Scientist: The target is a lipoprotein from Pseudomonadota: MGSKIRRKGRFFHTLKIGGVLAPLLSLSACWDEQPAMPPDAPGVSRPEEYSFGSATQAQDWQATRKVLGQLEGRFGEKSMRILARNLDSATDPQTIKAYYAERLTHQADWAEMPVSTFADRAWAFAFVSPNGKHVLAVEALNASESAGGIVPLNILTNLDEDKGSTQ

The starting design is an 84-residue minibinder: MKFKFNYDENEDLKEEIEFLDSFFNDDSTSSRTKEEEEKLKEEFLKLKKIYENSDDEKKIRKELKKFLKSFIEFLRKYVYKEFN

Predicted complex (target, then binder):
């Protein structure tokens, strides 16, 4: 039976050409570049001390360790760091995610990877580098858990460049 | 960053105990901290027994504060040590 030839792209395998180029691009990306640690997102600040109440500190660690447990085997138990921050509780979590997506996916070819935490009180997301060697994840308590207009936010990463940040 | 102990006596005592119970019964652990968290669980279970067997809120809050000092020291020593 004669099938109609309707889709030119089907016969040219355009996606397969992209697949071949993707391995070459991955080799180039793996070569010798570590991406710089992105600056902190809007609404995020670096406190001089971790000053949340004790219940909040326990909830924050519970949520953070669930994310860490999903990452540490793949990205290195000793390489993973937790960078503690404050988040203005009025900040939409999607603003934070979009900030990192713009810098990591759109500008540096990172991809989102699945990660989970206790969704009733926290949120999280993660991005992985094109060569699969680096991760940046964020976990924060929901705005409903705020005290004084802030919640804890944690950056979980194995990027090396944090010591260059002096402010 | 420095960790300061901040006990908030305005926190609901039941809610704090329930969150800690959830913490110690959660299967999601990091291999980095599993042994130390098991030691903390033993301390928490003593506090929980006092909570369940006493009507003296001041006594319970005193024991909770003592436990939370241990918990904050654990966070400082084993979780955030590279950046403290």
């Amino acid at each position: 039976m004669g099938s109609k030839i309707r889709r030119k792209g089907r016969f040219f395998h355009t996606l397969k050409i992209g697949g071949v180029l993707a391995p070459l691009l991955s080799l180039s990306a793996c070569w010798d570049e570590q991406p710089a640690m992105p600056p902190d997102a809007p609404g995020v600040s670096r406190p001089e001390e971790y000053s949340f109440g004790s219940a909040t500190q326990a909830q924050d660690w519970q949520a953070t360790r669930k994310v860490l447990g999903q990452l540490e085997g793949r990205f290195g138990e000793k390489s993973m760091r937790i960078l503690a921050r404050n988040l203005d509780s009025a900040t939409d979590p999607q603003t934070i995610k979009a900030y990192y997506a713009e810098r990591l996916t759109h500008q540096a070819d990172w991809a989102e990877m699945p990660v989970s935490t206790f969704a009733d009180r926290a949120w999280a997301f993660a991005f992985v580098s094109p060569n699969g060697k680096h991760v940046l994840a964020v976990e924060a308590l929901n705005a409903s858990e705020s005290a004084g207009g802030i919640v804890p936010l944690n950056i979980l990463t194995n990027l090396d460049e944090d010591k260059g940040s002096t402010q | 960053m420095k960790f300061k102990f901040n006990y908030d006596e305005n926190e609901d005592l039941k809610e704090e105990i329930e969150f800690l119970d959830s913490f110690f019964n959660d299967d999601s652990t990091s291999s980095r901290t599993k042994e130390e968290e098991e030691k903390l669980k033993e301390e928490f279970l003593k506090l929980k027994k006092i909570y369940e067997n006493s009507d003296d809120e001041k006594k319970i809050r005193k024991e909770l504060k003592k436990f939370l000092k241990s918990f904050i020291e654990f966070l400082r020593k084993y979780v955030y040590k590279e950046f403290n």

How does it sit?

Colleague: The structures and binding effects here are all computed, not measured. The binder's N-terminus pairs backbone to backbone with target Glu48 and Tyr50. Its helices gather around target Trp61, while the loop after its first helix reaches target Arg65, Glu72 and Glu77.

Scientist: Binder Ile72, in the third helix, rests against target Gln57. Suppose we introduce Ile72 to His. What happens to binding?

Colleague: It is predicted to improve greatly. Histidine hydrogen-bonds to Gln57, probably suiting that polar amide better than a hydrocarbon does. This variant becomes the current lead.

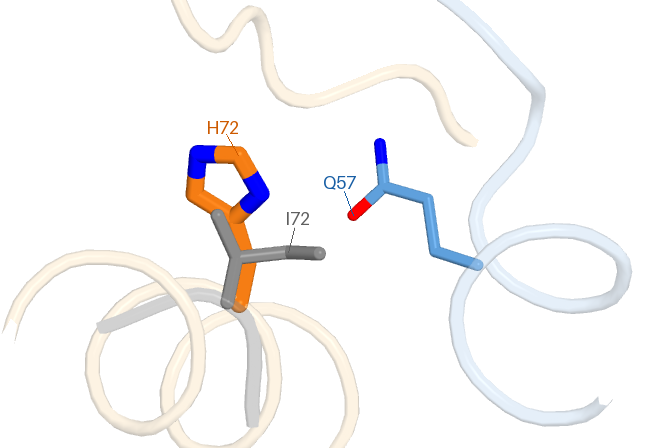
Ile72 to His beside target Gln57, with the old side chain gray, the new one orange and target residues blue. Here and below, any dashes link polar atoms that lie close in one sampled model; the text goes by what most predictions agree on, which may be fewer bonds.

Scientist: Glu82, in the binder's tail, grazes target Ile82 and Leu83. Would Glu82 to Lys outcompete the current lead?

Colleague: Plausibly not; they look evenly matched in the predictions. Lysine finds no lasting partner, which may be why reversing the charge matters little. Glu82 stays.

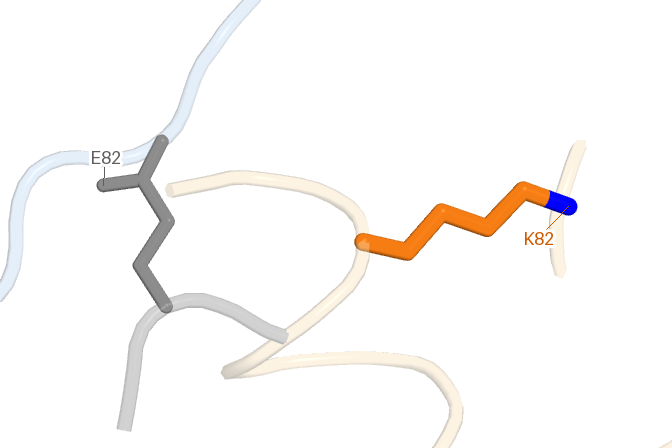
Glu82 to Lys, with the old binder laid onto the new pose.

Scientist: In the binder's loops, Asn6 hydrogen-bonds to target Ser51 and Ser54, and Arg32 to the backbone of target Met80. Does Asn6 to Leu with Arg32 to Glu outperform the lead?

Colleague: No, it is predicted to underperform. Leu6 lies against target Ser51 and Phe52 but loses the Ser51 hydrogen bond, and Glu32 brings negative charge near target Glu77. Either could be responsible, and neither is kept.

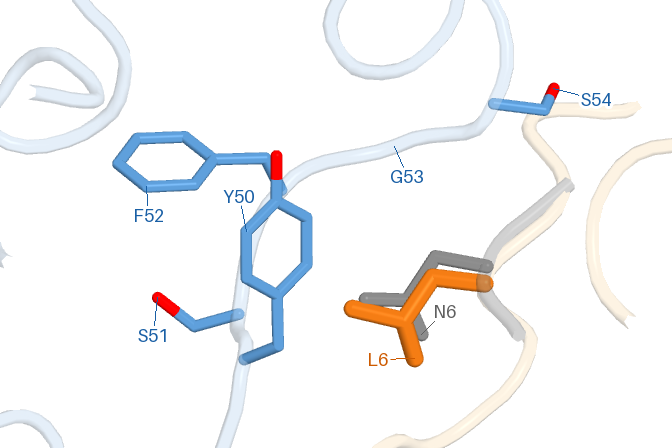
Asn6 to Leu beside target Tyr50 through Ser54.

Scientist: Binder loop residue Asp26 forms a salt bridge with target Arg65 and a hydrogen bond with target Gln62. Does Asp26 to Leu improve binding?

Colleague: No, predicted binding is far worse. Leucine touches target Gln62 and Phe118, but that apparently cannot replace the charge pairing, and binder Ser28 also loses its bond to Arg65.

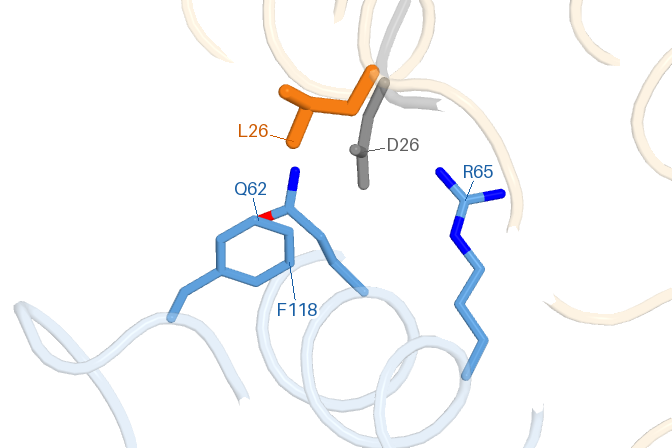
Asp26 to Leu with target Gln62, Arg65 and Phe118.

Scientist: Back at the binder's loosely engaged Glu82, what would Glu82 to Asp do?

Colleague: Predicted binding hardly changes, so the lead stands. Aspartate lies against target Arg81, but this position seems tolerant of both length and charge.

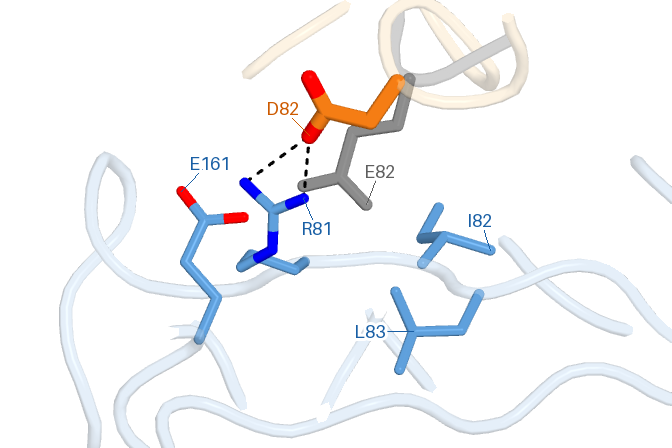
Glu82 to Asp with target Arg81, Ile82, Leu83 and Glu161.

Scientist: Val79, in the binder's third helix, contacts target Trp61. Would Val79 to Ile outcompete the lead?

Colleague: No, it is expected to lose by a wide margin. Isoleucine still meets Trp61, but binder Tyr80 loses its contacts with target Asp60 and Ile82. The extra carbon may crowd a snug site and displace its neighbor.

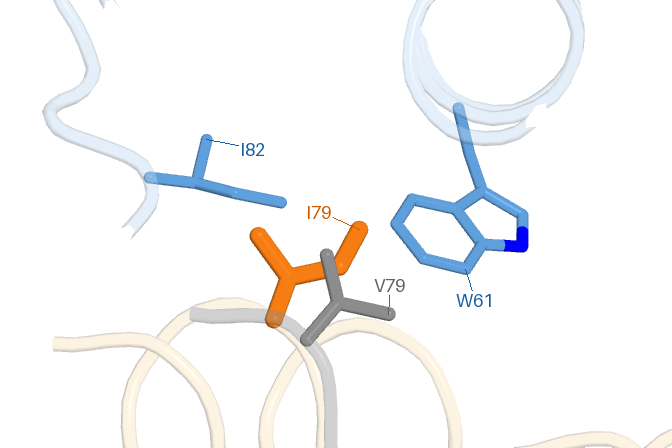
Val79 to Ile with target Trp61 and Ile82.

Scientist: Binder Lys4 forms a salt bridge with target Glu49 and pairs with the backbone of target Tyr50. Phe23, in the binder's first helix, nestles against target Trp61, Gln62 and Arg65. Does Lys4 to Asn with Phe23 to Tyr outperform the lead?

Colleague: No, it underperforms in the predictions, and both mutations are dropped. Tyr23 adds hydrogen bonds to Trp61 and Arg65, but Asn4 has no stable contact and binder Met1 loses some packing. A loosened N-terminus is the likelier cause.

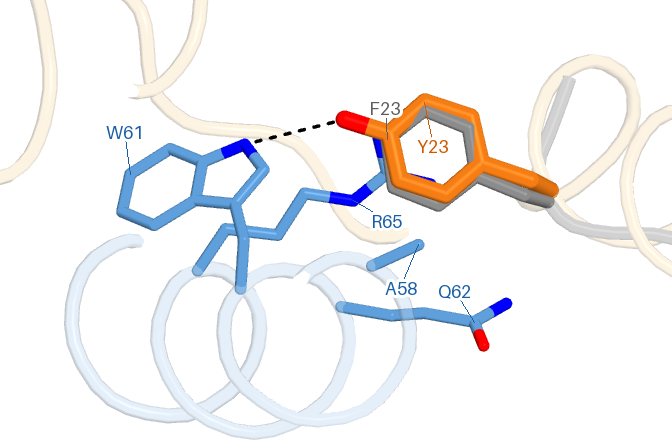
Phe23 to Tyr with target Ala58, Trp61, Gln62 and Arg65.

Scientist: Glu16, in the binder's first helix, just brushes target Ala55, and the binder's terminal Asn84 has no regular partner. Does Glu16 to Ile with Asn84 to Gln improve binding?

Colleague: Yes, by prediction, and both carry forward into the current lead. Ile16 packs against Ala55, while Gln84 only skims target Arg81 and Ile82. A nonpolar partner for alanine's methyl group is a plausible reason, though the two mutations are not separated.

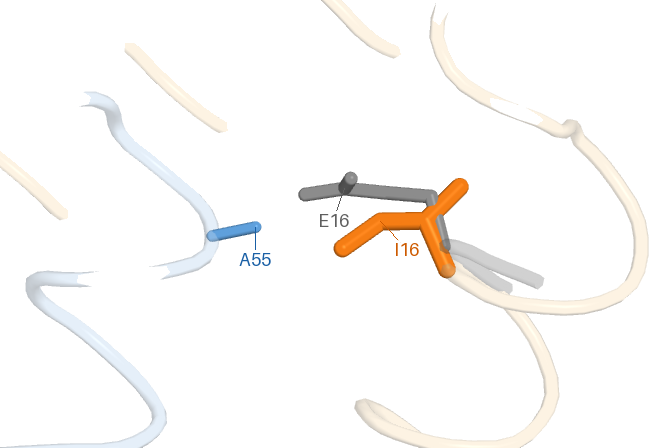
Glu16 to Ile beside target Ala55.

Scientist: Binder Phe23 still sits against target Trp61, Gln62 and Arg65. Suppose Phe23 to Tyr comes alone?

Colleague: Little change in binding is expected, so Phe23 stays. Tyrosine keeps the packing and adds hydrogen bonds to Trp61 and Arg65, which perhaps only repay the cost of taking its hydroxyl out of water. That points to Lys4 to Asn as the earlier pair's liability.

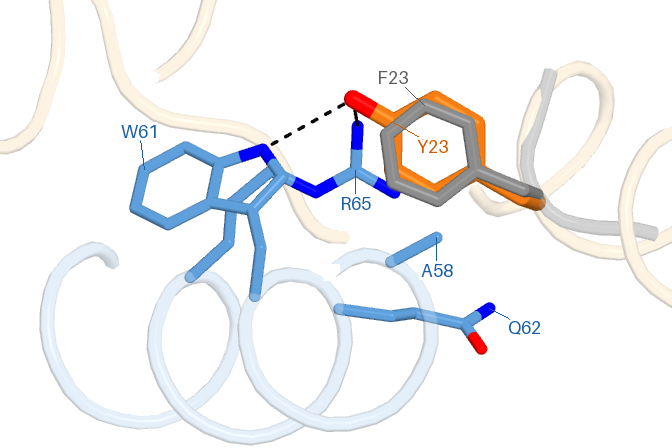
Phe23 to Tyr among target Ala58, Trp61, Gln62 and Arg65.

Scientist: Binder loop residue Thr33 also touches target Trp61. Would Thr33 to Ile outcompete the lead?

Colleague: No, it is predicted to lose badly. Isoleucine keeps that contact, but binder Ser28 and Ser31 lose backbone hydrogen bonds to target Arg65 and Glu72, respectively. The smaller, polar threonine may help hold this loop in shape.

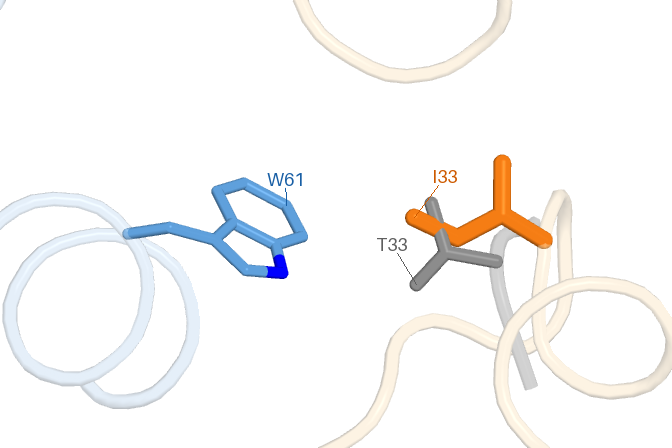
Thr33 to Ile beside target Trp61.

Scientist: Binder Ser30 touches target Leu68 and hydrogen-bonds to target Glu72. Binder Tyr80, just past the third helix, lies on target Tyr50 and Ala84. Does Ser30 to Gln with Tyr80 to Ile outperform the lead?

Colleague: No, its computed binding is far weaker. Gln30 trades its old partners for target Arg65, and Ile80 makes no sustained contact. Separate patches are disturbed at once, so the blame cannot be divided.

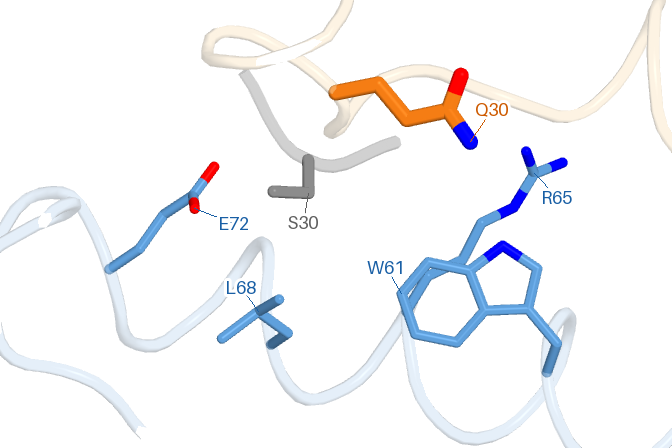
Ser30 to Gln with target Trp61, Arg65, Leu68 and Glu72.

Scientist: Binder Gln84 skims target Arg81 and Ile82. Does Gln84 to Arg improve binding?

Colleague: No, it is predicted to be roughly neutral, and Gln84 stays. Arginine settles on nothing, suggesting that the last residue contributes little.

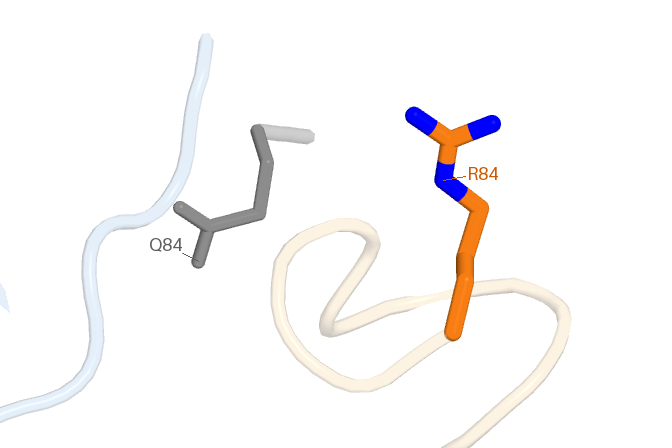
Gln84 to Arg, with the old binder laid onto the new pose.

Scientist: Binder Asn6 bonds to target Ser51 and Ser54 and touches target Gly53. What would happen with Asn6 to Glu?

Colleague: Binding is expected to weaken. Glutamate only grazes target Gly53 through Ala55, and binder Lys2 loses its backbone pairing. Asparagine's side chain can donate a hydrogen bond to the target backbone, which neither glutamate nor leucine can, and that may be the difference.

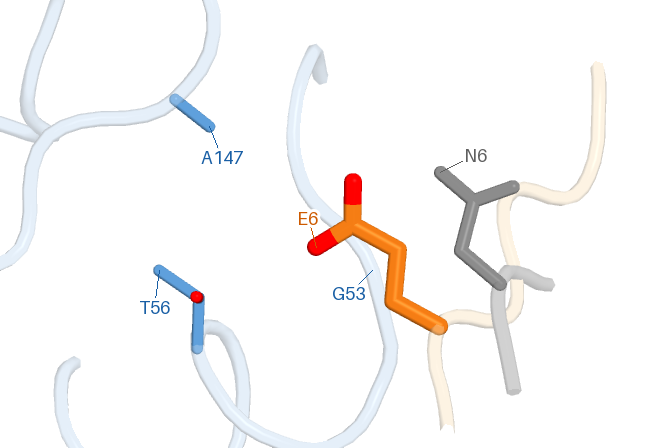
Asn6 to Glu near target Gly53, Thr56 and Ala147, with the old binder laid onto the new pose.

Scientist: Phe19, in the binder's first helix, covers target Ala58, Gln59 and Gln62. Glu37, in its second, hydrogen-bonds to target Trp61 and pairs with target Arg65. Would Phe19 to Arg with Glu37 to Val outcompete the lead?

Colleague: No, the prediction puts it far behind. Arg19 gains a salt bridge with target Glu145 but approaches the positive target Arg121, while Val37 gives up both polar interactions. Charge repulsion, lost aromatic packing and the missing bridge to Arg65 could all contribute.

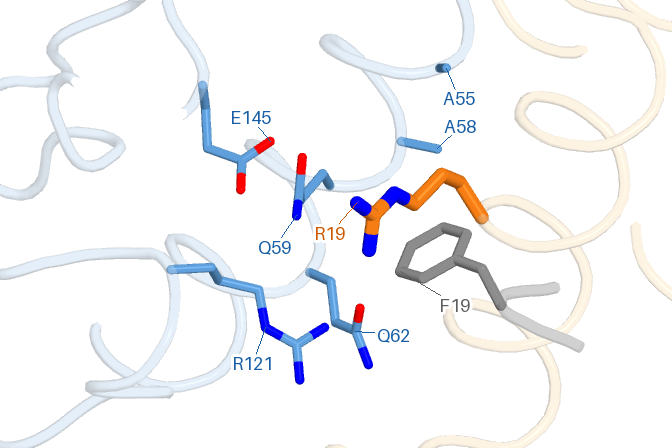
Phe19 to Arg with target Ala55, Ala58, Gln59, Gln62, Arg121 and Glu145.

Scientist: Take binder Phe23 again, against target Trp61, Gln62 and Arg65. Does Phe23 to Asn outperform the lead?

Colleague: No, it is predicted to underperform severely. Asparagine touches target Gln62 and Phe118 but leaves Trp61. A small polar group is probably a poor cover for that indole ring.

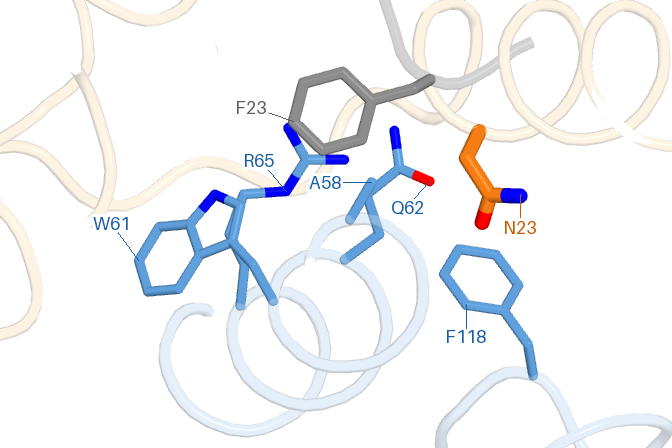
Phe23 to Asn with target Ala58, Trp61, Gln62, Arg65 and Phe118.

Scientist: At the same site, does Phe23 to Leu improve binding?

Colleague: Yes, modelled binding improves, and this becomes the current lead. Leucine keeps the packing against target Trp61 and Gln62 and the backbone bond to target Arg65. Binder Ser22 gains a hydrogen bond to Gln62, although binder Asn6 loses its bonds. A compact hydrophobic side chain may let the helix settle better while still covering Trp61.

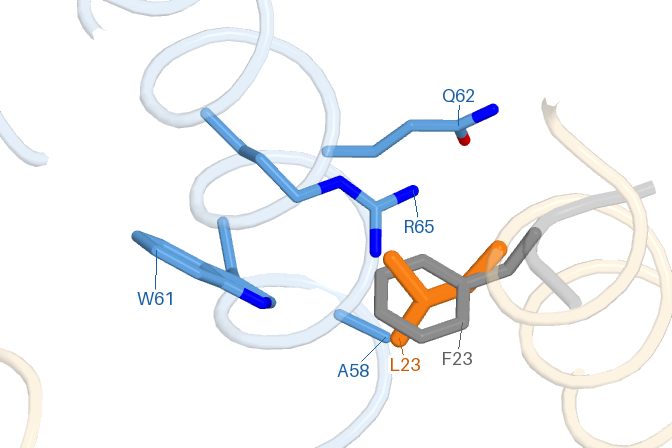
Phe23 to Leu with target Ala58, Trp61, Gln62 and Arg65.

Scientist: Binder Tyr80 now hydrogen-bonds to target Asp60 and Asn154 and rests on target Ile82 and Ala84. Suppose Tyr80 to Ile comes alone?

Colleague: Predicted binding weakens sharply. Isoleucine again holds no contact, presumably because it lacks the ring's reach and the hydroxyl. This mutation could account for the earlier pair's loss, leaving the effect of Ser30 to Gln unknown.

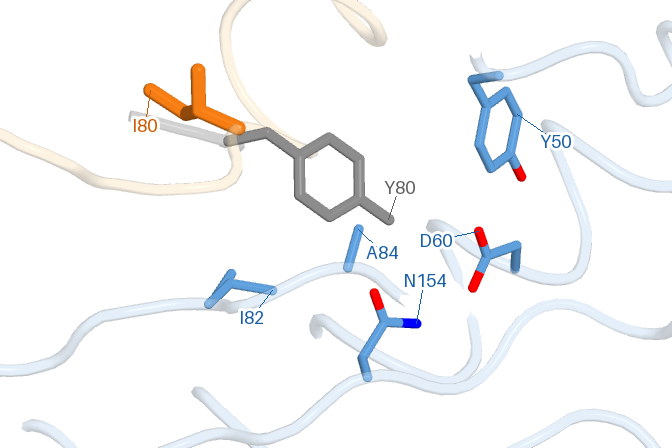
Tyr80 to Ile with target Tyr50, Asp60, Ile82, Ala84 and Asn154.

Scientist: Which design ranks best overall?

Colleague: The one carrying Ile72 to His, Glu16 to Ile, Asn84 to Gln and Phe23 to Leu. It is predicted to bind far better than the start, with a confidently modelled interface. Its sequence is: MKFKFNYDENEDLKEIIEFLDSLFNDDSTSSRTKEEEEKLKEEFLKLKKIYENSDDEKKIRKELKKFLKSFHEFLRKYVYKEFQ

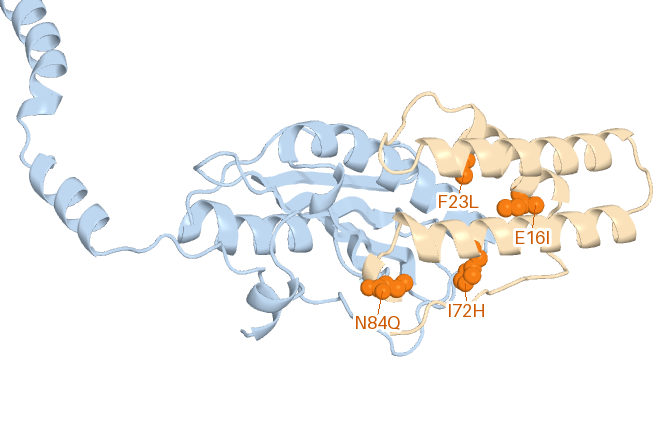
The final complex, with the target pale blue, the binder pale orange and side chains that differ from the start as orange spheres.

Scientist: So what does this target want from a binder?

Colleague: The predictions favor closely fitted packing around target Trp61. At binder position 23, leucine ranks above phenylalanine or tyrosine, and asparagine far below. Binder Val79 and Thr33 are best kept small, since isoleucine is costly at either.

Around that center, they favor binder Asp26 for pairing with target Arg65, and binder Tyr80 for its ring and hydroxyl. Histidine is strongly preferred to isoleucine at binder position 72, though its bond to target Gln57 does not persist in the final model, so that explanation is tentative. Asparagine is preferred at binder position 6. Support for binder Lys4, Ile16, Phe19, Arg32 and Glu37 is less direct, coming from paired mutations, while positions 82 and 84 tolerate the single changes tried.

The predictions discourage adding bulk at positions 33 and 79, uncovering Trp61, and replacing a well-paired polar side chain with a purely hydrophobic one.